The target is a DUF5329 domain-containing protein: MKRLALVVLWFAASALAGPAPPPVVAREVAQLFTALEQSGCDFQRNGSWHTAAEASAHLRRKYDYLLKKGLVTSSERFIQLAASRSSLSGQPYHVRCGDAAPVESSTWFGRRLVEIRARAGALAH

The starting antibody Fv, numbered sequentially along each chain: VH: QVQLVQSGAEVKKPGASVKVSCKASGYIFTSHLMHWVRQAPGQGLEWMGRINPQDGDTKYAPRLQDRVTMTRDTSTSTVYMELSSLRSEDTAVYYCARDHAYGEETEFYWGQGTTVTVSS VL: DVVMTQSPLSLPVTLGQPASISCKSSQSLLFGDDYDSLNWFQQRPGQSPRRLIYEASNRDSGVPDRFSGSGSGTDFTLKISRVEAEDVGVYYCMQDLQIHYTFGQGTRLEIK

The predicted pose of the binder on its target:
Amino acid sequence: MKRLALVVLWFAASALAGPAPPPVVAREVAQLFTALEQSGCDFQRNGSWHTAAEASAHLRRKYDYLLKKGLVTSSERFIQLAASRSSLSGQPYHVRCGDAAPVESSTWFGRRLVEIRARAGALAH
Amino acid sequence: QVQLVQSGAEVKKPGASVKVSCKASGYIFTSHLMHWVRQAPGQGLEWMGRINPQDGDTKYAPRLQDRVTMTRDTSTSTVYMELSSLRSEDTAVYYCARDHAYGEETEFYWGQGTTVTVSS
Amino acid sequence: DVVMTQSPLSLPVTLGQPASISCKSSQSLLFGDDYDSLNWFQQRPGQSPRRLIYEASNRDSGVPDRFSGSGSGTDFTLKISRVEAEDVGVYYCMQDLQIHYTFGQGTRLEIK
Repeated sequence: MKRLALVVLWFAASALAGPAPPPVVAREVAQLFTALEQSGCDFQRNGSWHTAAEASAHLRRKYDYLLKKGLVTSSERFIQLAASRSSLSGQPYHVRCGDAAPVESSTWFGRRLVEIRARAGALAH
Repeated sequence: QVQLVQSGAEVKKPGASVKVSCKASGYIFTSHLMHWVRQAPGQGLEWMGRINPQDGDTKYAPRLQDRVTMTRDTSTSTVYMELSSLRSEDTAVYYCARDHAYGEETEFYWGQGTTVTVSS
Repeated sequence: DVVMTQSPLSLPVTLGQPASISCKSSQSLLFGDDYDSLNWFQQRPGQSPRRLIYEASNRDSGVPDRFSGSGSGTDFTLKISRVEAEDVGVYYCMQDLQIHYTFGQGTRLEIK
């Protein structure tokens, strides 16, 4: 009886090329994307309404850009730079869920972030 | 129409400082990063750093971070690059360059360049 | 730091013929599973640089379709399908995956 193969294979990790945000921020932003994708809401930018899936794809490209430029220092910063207003027009983005009146995207994401953090705090206690 | 208009040529002595300006127009100033890139005579391009005009956040190339300061003035849509403790090796053309706004615009624009000559 | 190496450094080309410029990075430029953070710039004589290609293969607005970018990971290529007189200049690759951003040393394209 000759071989204990201690194979510690910890390698699902693709090497992430490029900068990463702080771990807490990475988790919170991932949960914001989940909230967006599961929302069933429509998202307005530059006068046109988009599905949650279309908005998610657009916002993921913004997130990638901000990561590469070293700009995602907090979840609030991500919301401000990526999810709040058009860089072309300067106009706020909006979110419409069902029959409710539209709200500004920054407000919608800010509320989701509060919920995410409340949930994380409840699990810690 | 996007324009980046830089300040004029400068002649400096070693040990001095230089401050180059880049005035932006034709777009939302705070929605795009601004880079500074320099090119010594007959040489390639060297990235110096970038500033986010929205909040003034900066990142600098490690070789220069002790000598370079980038600032902006949102009321005049102008970015500034200041390089201190000048050496003859700092003789170059200094460019400001606007990064694309993610996802909405893919264009990358350059200023006309500012020649800085450092000589005794 | 990510080192960018271009070849050739000098590229004489006959007008109307294709040109090809290589750029190699010291580490992978792949961002996630999505795209390579590699840019190509053109600098005509006496002018400011101009971006041609971003994300390795996407042409910037207004860039002629005779310019194309390809490659992935560490090996990248800029191609010009038919060189025109206005294409004379120096071509630079640049990585924007990691701050500090870095350029290749440049390839001077000239008509022979």

All structures and binding outcomes here are computed estimates, and none has been checked by experiment.

The first candidate, heavy-chain D99K in CDR-H3, is predicted to impair binding severely. Asp99 forms a salt bridge with target Lys69, and with lysine in its place the antibody has no reliably modeled position on the target. Replacing an attraction with two facing positive charges is the likely cause.

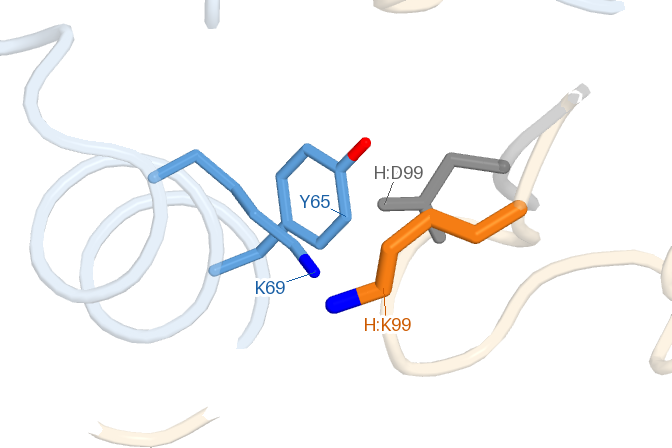
Heavy-chain D99K is overlaid on the earlier pose, with the old side chain gray, the new one orange and target Tyr65 and Lys69 blue. The close-ups each come from a single predicted structure, whose polar contacts are dashed; the text follows the consensus of the predictions, so the two can differ.

Heavy-chain D99W/Y102N, both in CDR-H3, is far inferior to the starting design by the score. Tryptophan cannot reproduce the salt bridge to target Lys69, and asparagine lacks the ring that Tyr102 lays against target Tyr65. Either loss could matter, but the modeled complex is too uncertain to show new contacts.

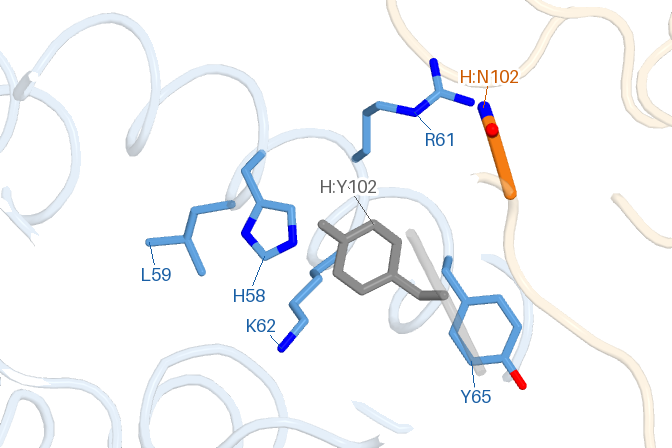
Heavy-chain Y102N is overlaid on the earlier pose near target Arg61, Lys62 and Tyr65.

With heavy-chain Y102A/light-chain F31L, predicted affinity is lower than at the start. Ala102 still touches target Tyr65 and also meets Lys62. In CDR-L1, Phe31 spreads across target Asp64, Leu67 and Lys68, whereas leucine reaches only Asp64. A new salt bridge from light-chain Asp34 to target Arg61 apparently does not make up for removing the two rings.

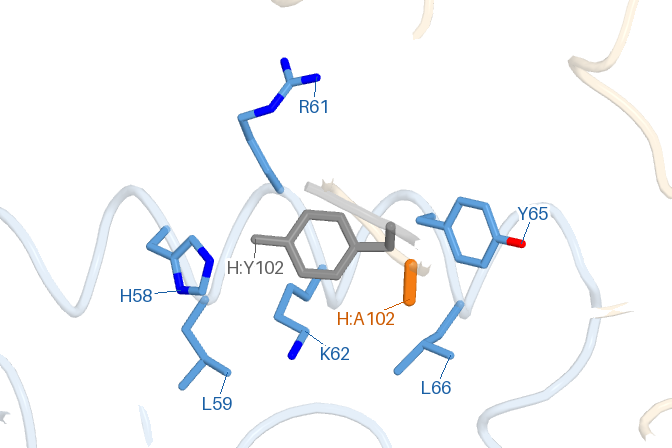
Heavy-chain Y102A is shown with target His58, Lys62 and Tyr65.

Heavy-chain L33F/D55E, in CDR-H1 and CDR-H2, is predicted to impair binding. Phe33 keeps the contacts with target Lys69 and Leu71, and Glu55 keeps the salt bridge to target Arg77, though not the packing. However, heavy-chain Arg50 and Gln54 lose their hydrogen bonds to the Lys69 backbone and Arg77, respectively, and light-chain Asp96 loses its salt bridge to Lys69. The larger side chains may push these partners out of alignment.

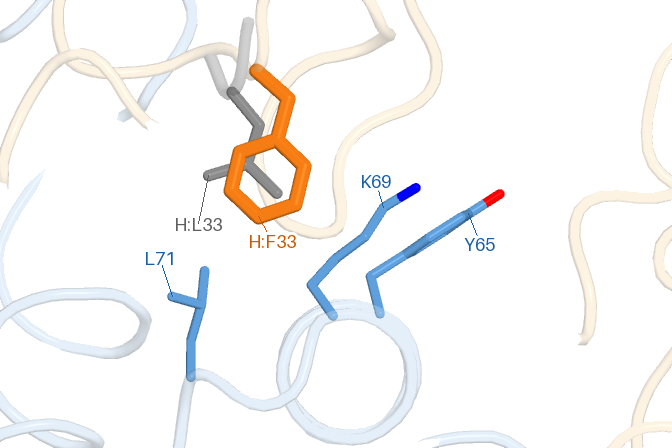
Heavy-chain L33F appears beside target Tyr65, Lys69 and Leu71.

Light-chain L97V, in CDR-L3, gives much lower predicted affinity. Leu97 rests on target loop residues Ala17 and Gly18, while the shorter valine finds no lasting partner. Packing also disappears between heavy-chain Asp55 and target Arg77, and between heavy-chain Glu104 and target Leu88, suggesting that this small swap alters how the whole antibody sits.

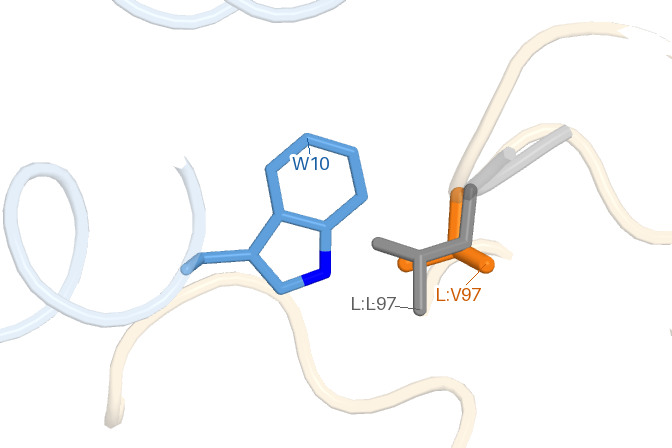
Light-chain L97V is shown with target Trp10, the old binder overlaid on the new pose.

Heavy-chain D55L/D57F, in CDR-H2, is far inferior by the score. Originally Asp55 pairs with target Arg77 and Asp57 only grazes target Leu71; after the swaps, no dependable arrangement emerges. Hydrophobic side chains plausibly leave the arginine without a countercharge, although the bulk of Phe57 could also contribute.

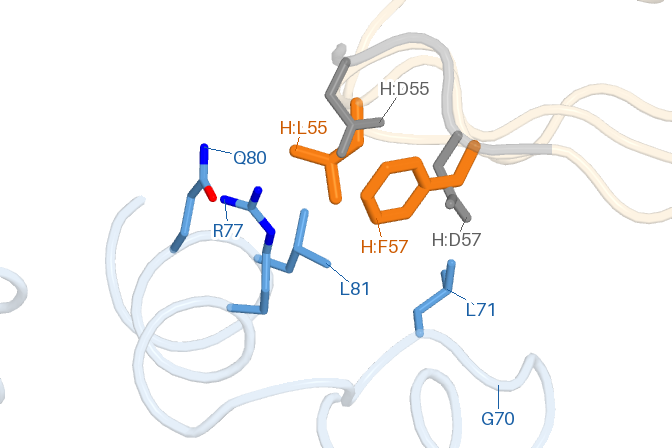
Heavy-chain D55L/D57F is shown with target Leu71, Arg77 and Leu81.

For heavy-chain D55Q/Y102N, predicted affinity is far lower. Neutral Gln55 gives up the salt bridge and packing with target Arg77 and merely brushes target Thr73, while Asn102 still meets target Tyr65. Light-chain Asp34 gains a salt bridge to target Arg61, and heavy-chain Glu104 leaves target Leu88. The result fits a need for negative charge at position 55, without separating that from the loss of the tyrosine.

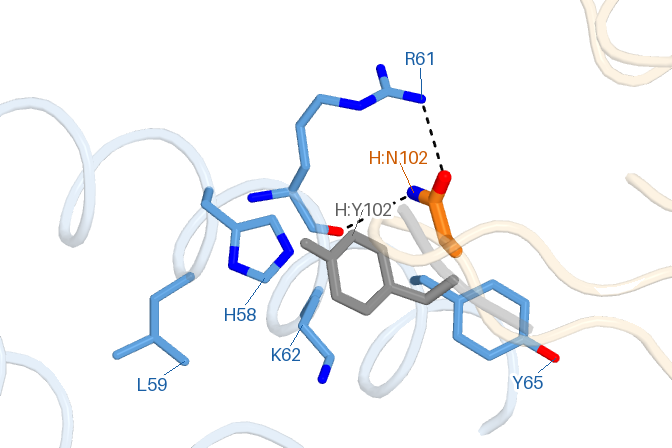
Heavy-chain Y102N appears with target His58, Arg61 and Tyr65.

Light-chain S37W/I99L, in CDR-L1 and CDR-L3, is predicted to impair binding greatly. Ser37 hydrogen-bonds to target Lys68 and Ile99 lies against target Lys69, but their replacements cannot be placed with confidence. Tryptophan may be too large for the serine's space, though the altered branching at position 99 cannot be ruled out.

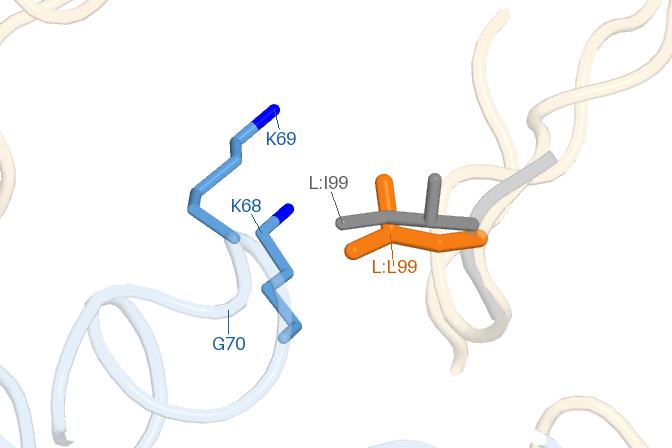
Light-chain I99L is shown beside target Lys68, Lys69 and Gly70.

The candidate heavy-chain Y102S/light-chain Y35W is far inferior by the score. It removes the ring that meets target Tyr65 and enlarges the CDR-L1 ring that meets target Lys68. The resulting model is too unsettled to explain the decline through contacts, and the starting antibody remains the best design so far.

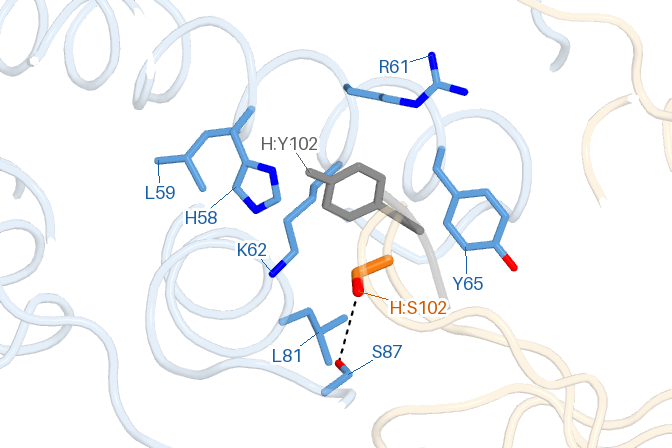
Heavy-chain Y102S is drawn with target Arg61, Lys62 and Tyr65.

Light-chain F31K/Q98L gives much lower predicted affinity. Phe31 covers target Asp64, Leu67 and Lys68, while Gln98 in CDR-L3 only skims target Gly18. No trustworthy complex is obtained after the swaps. Lysine at position 31 removes a broad nonpolar surface and may also repel target Lys68, though its effect cannot be separated from that of Leu98.

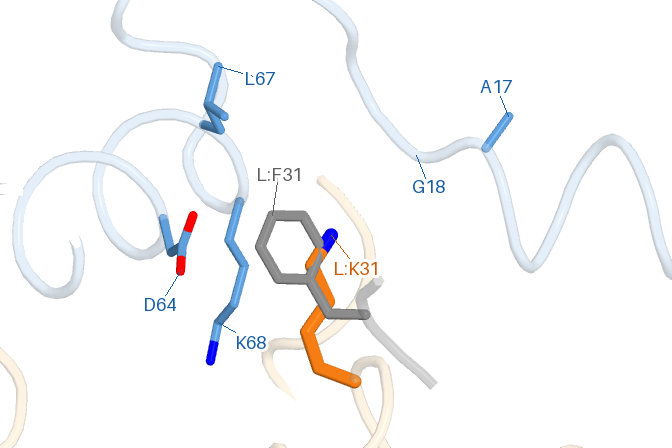
Light-chain F31K is shown with target Asp64, Leu67 and Lys68.

Heavy-chain H32Y/light-chain Y35N is predicted to improve binding and becomes the best design so far. In CDR-H1, His32 has no consistent partner, whereas the longer Tyr32 reaches target loop residue Ser87. Asn35 gives up the contact with target Lys68, but light-chain Leu97 now leans on that lysine. Heavy-chain Asp55 loses its packing against target Arg77. The added loop contact may contribute to the gain, although neither swap is tested alone. Both are carried forward.

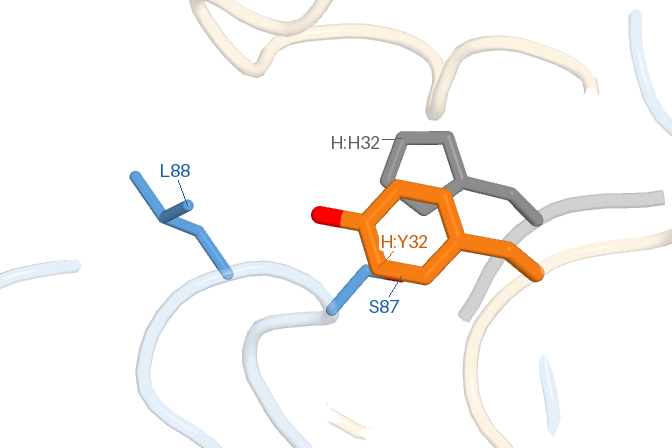
Heavy-chain H32Y appears beside target Ser87 and Leu88.

With heavy-chain N52F in CDR-H2, predicted affinity is higher. Asn52 makes only glancing contact with target Leu71 and Arg77, whereas phenylalanine settles against target Leu71 and Leu81. Heavy-chain Gln54 also gains a hydrogen bond to target Gln80. Here the gain belongs to a single swap, probably because a nonpolar ring covers the leucines better than a small polar amide can. Phe52 is kept.

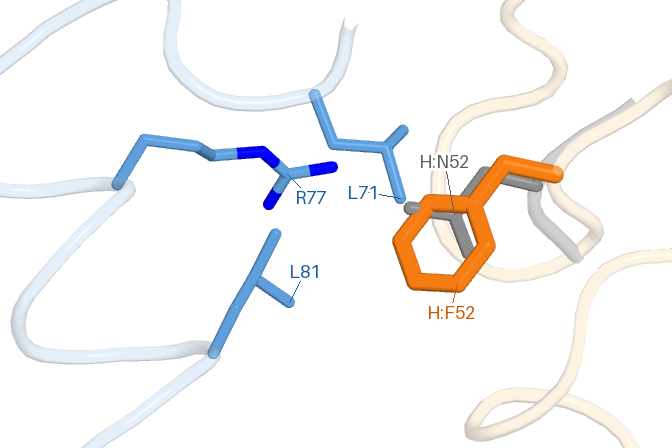
Heavy-chain N52F is shown with target Leu71, Arg77 and Leu81.

Heavy-chain Q54D/light-chain D34S is superior by the score to the best design so far. Position 54, in CDR-H2, trades hydrogen bonds with target Arg77 and Gln80 for a salt bridge to Arg77. In CDR-L1, Asp34 has no stable contact at this stage, while Ser34 hydrogen-bonds to target Asp64 through both backbone and side chain. Heavy-chain Glu104 loses a hydrogen bond to target Asn46. Both swaps plausibly improve the charge match, adding an acid near an arginine and removing one near an aspartate, and both are retained.

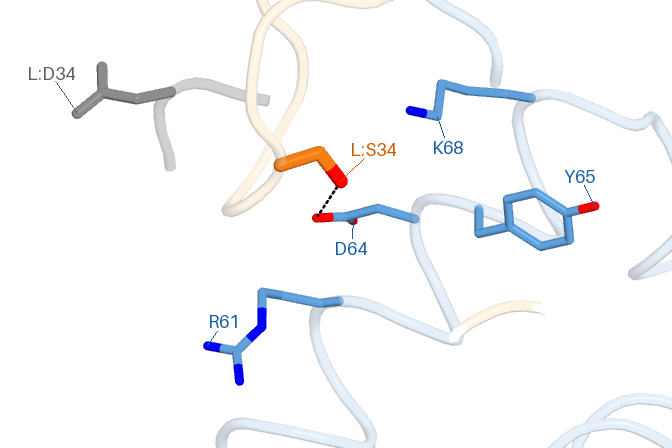
Light-chain D34S is shown with target Arg61 and Asp64, the old binder overlaid on the new pose.

Light-chain S34N leaves predicted affinity about the same. Asparagine exchanges the serine's hydrogen bonds to target Asp64 for packing against target Arg61 and a hydrogen bond to its backbone. The two sets of contacts appear to be of similar worth, and Ser34 stays.

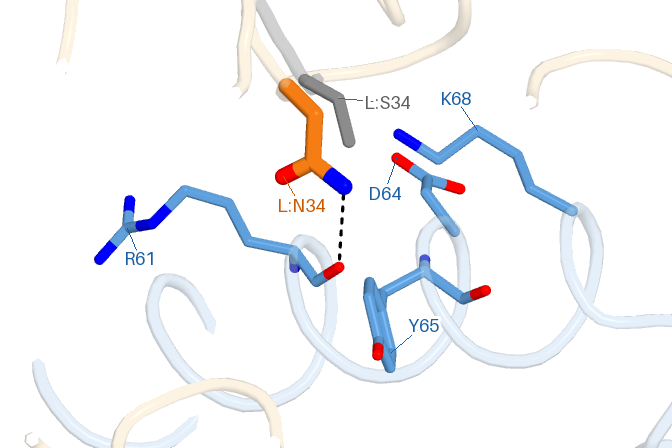
Light-chain S34N appears with target Arg61, Asp64 and Tyr65.

Heavy-chain H100T/light-chain Y101E is roughly level by the score with the best design so far. In CDR-H3, Thr100 keeps the backbone hydrogen bond to target Tyr65 but loses the histidine's packing. In CDR-L3, Glu101 replaces a hydrogen bond to the target Lys68 backbone with a salt bridge to Lys69. Heavy-chain Tyr102 leaves target His58, and light-chain Asp33 loses its backbone hydrogen bond to target Asp64. Gains and losses may cancel, and neither swap is kept.

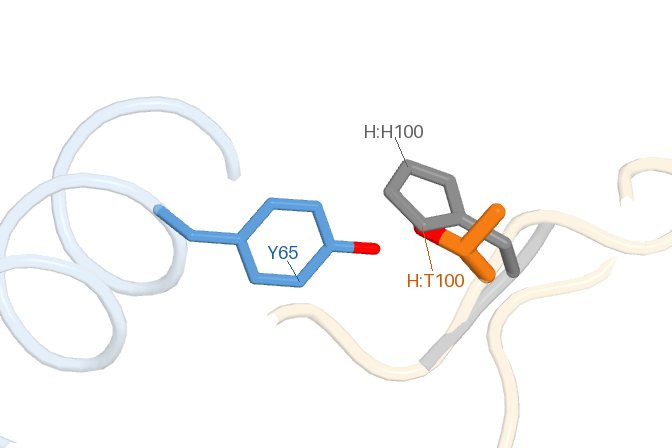
Heavy-chain H100T is shown beside target Tyr65.

The best design overall carries heavy-chain H32Y/N52F/Q54D and light-chain D34S/Y35N, with a confidently modeled interface and far higher predicted affinity than the start: VH: QVQLVQSGAEVKKPGASVKVSCKASGYIFTSYLMHWVRQAPGQGLEWMGRIFPDDGDTKYAPRLQDRVTMTRDTSTSTVYMELSSLRSEDTAVYYCARDHAYGEETEFYWGQGTTVTVSS VL: DVVMTQSPLSLPVTLGQPASISCKSSQSLLFGDSNDSLNWFQQRPGQSPRRLIYEASNRDSGVPDRFSGSGSGTDFTLKISRVEAEDVGVYYCMQDLQIHYTFGQGTRLEIK

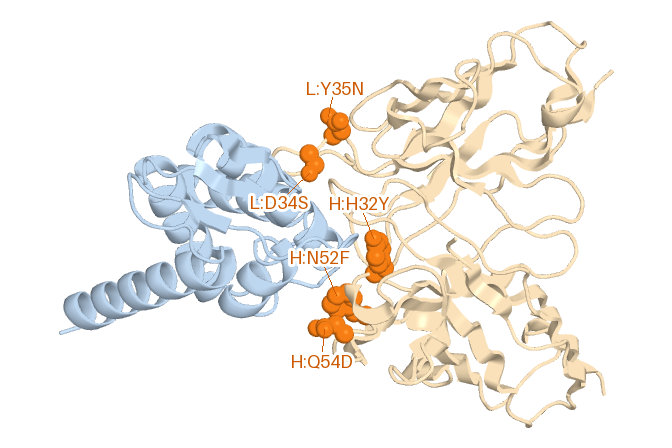
The final complex shows the target in pale blue and the binder in pale orange, with side chains that differ from the start as orange spheres.

The predictions favor a binder that meets the target's basic helical residues with acids: heavy-chain Asp99 and light-chain Asp96 for Lys69, and heavy-chain Asp54 and Asp55 for Arg77. Near acidic target Asp64, a neutral polar serine or asparagine suits light-chain position 34. Aromatic rings supply much of the modeled packing, with heavy-chain Phe52 on target Leu71 and Leu81, heavy-chain Tyr32 on target Ser87, heavy-chain Tyr102 along the target helix from His58 to Tyr65, and light-chain Phe31 over target Leu67 and Lys68.

The changes that the predictions most clearly disfavor are a positive charge at heavy-chain position 99 and shortening light-chain Leu97 to valine. Paired swaps argue, less directly, against neutralizing heavy-chain Asp55, removing the rings of heavy-chain Tyr102 or light-chain Phe31, and adding bulk at heavy-chain Leu33 or light-chain Ser37.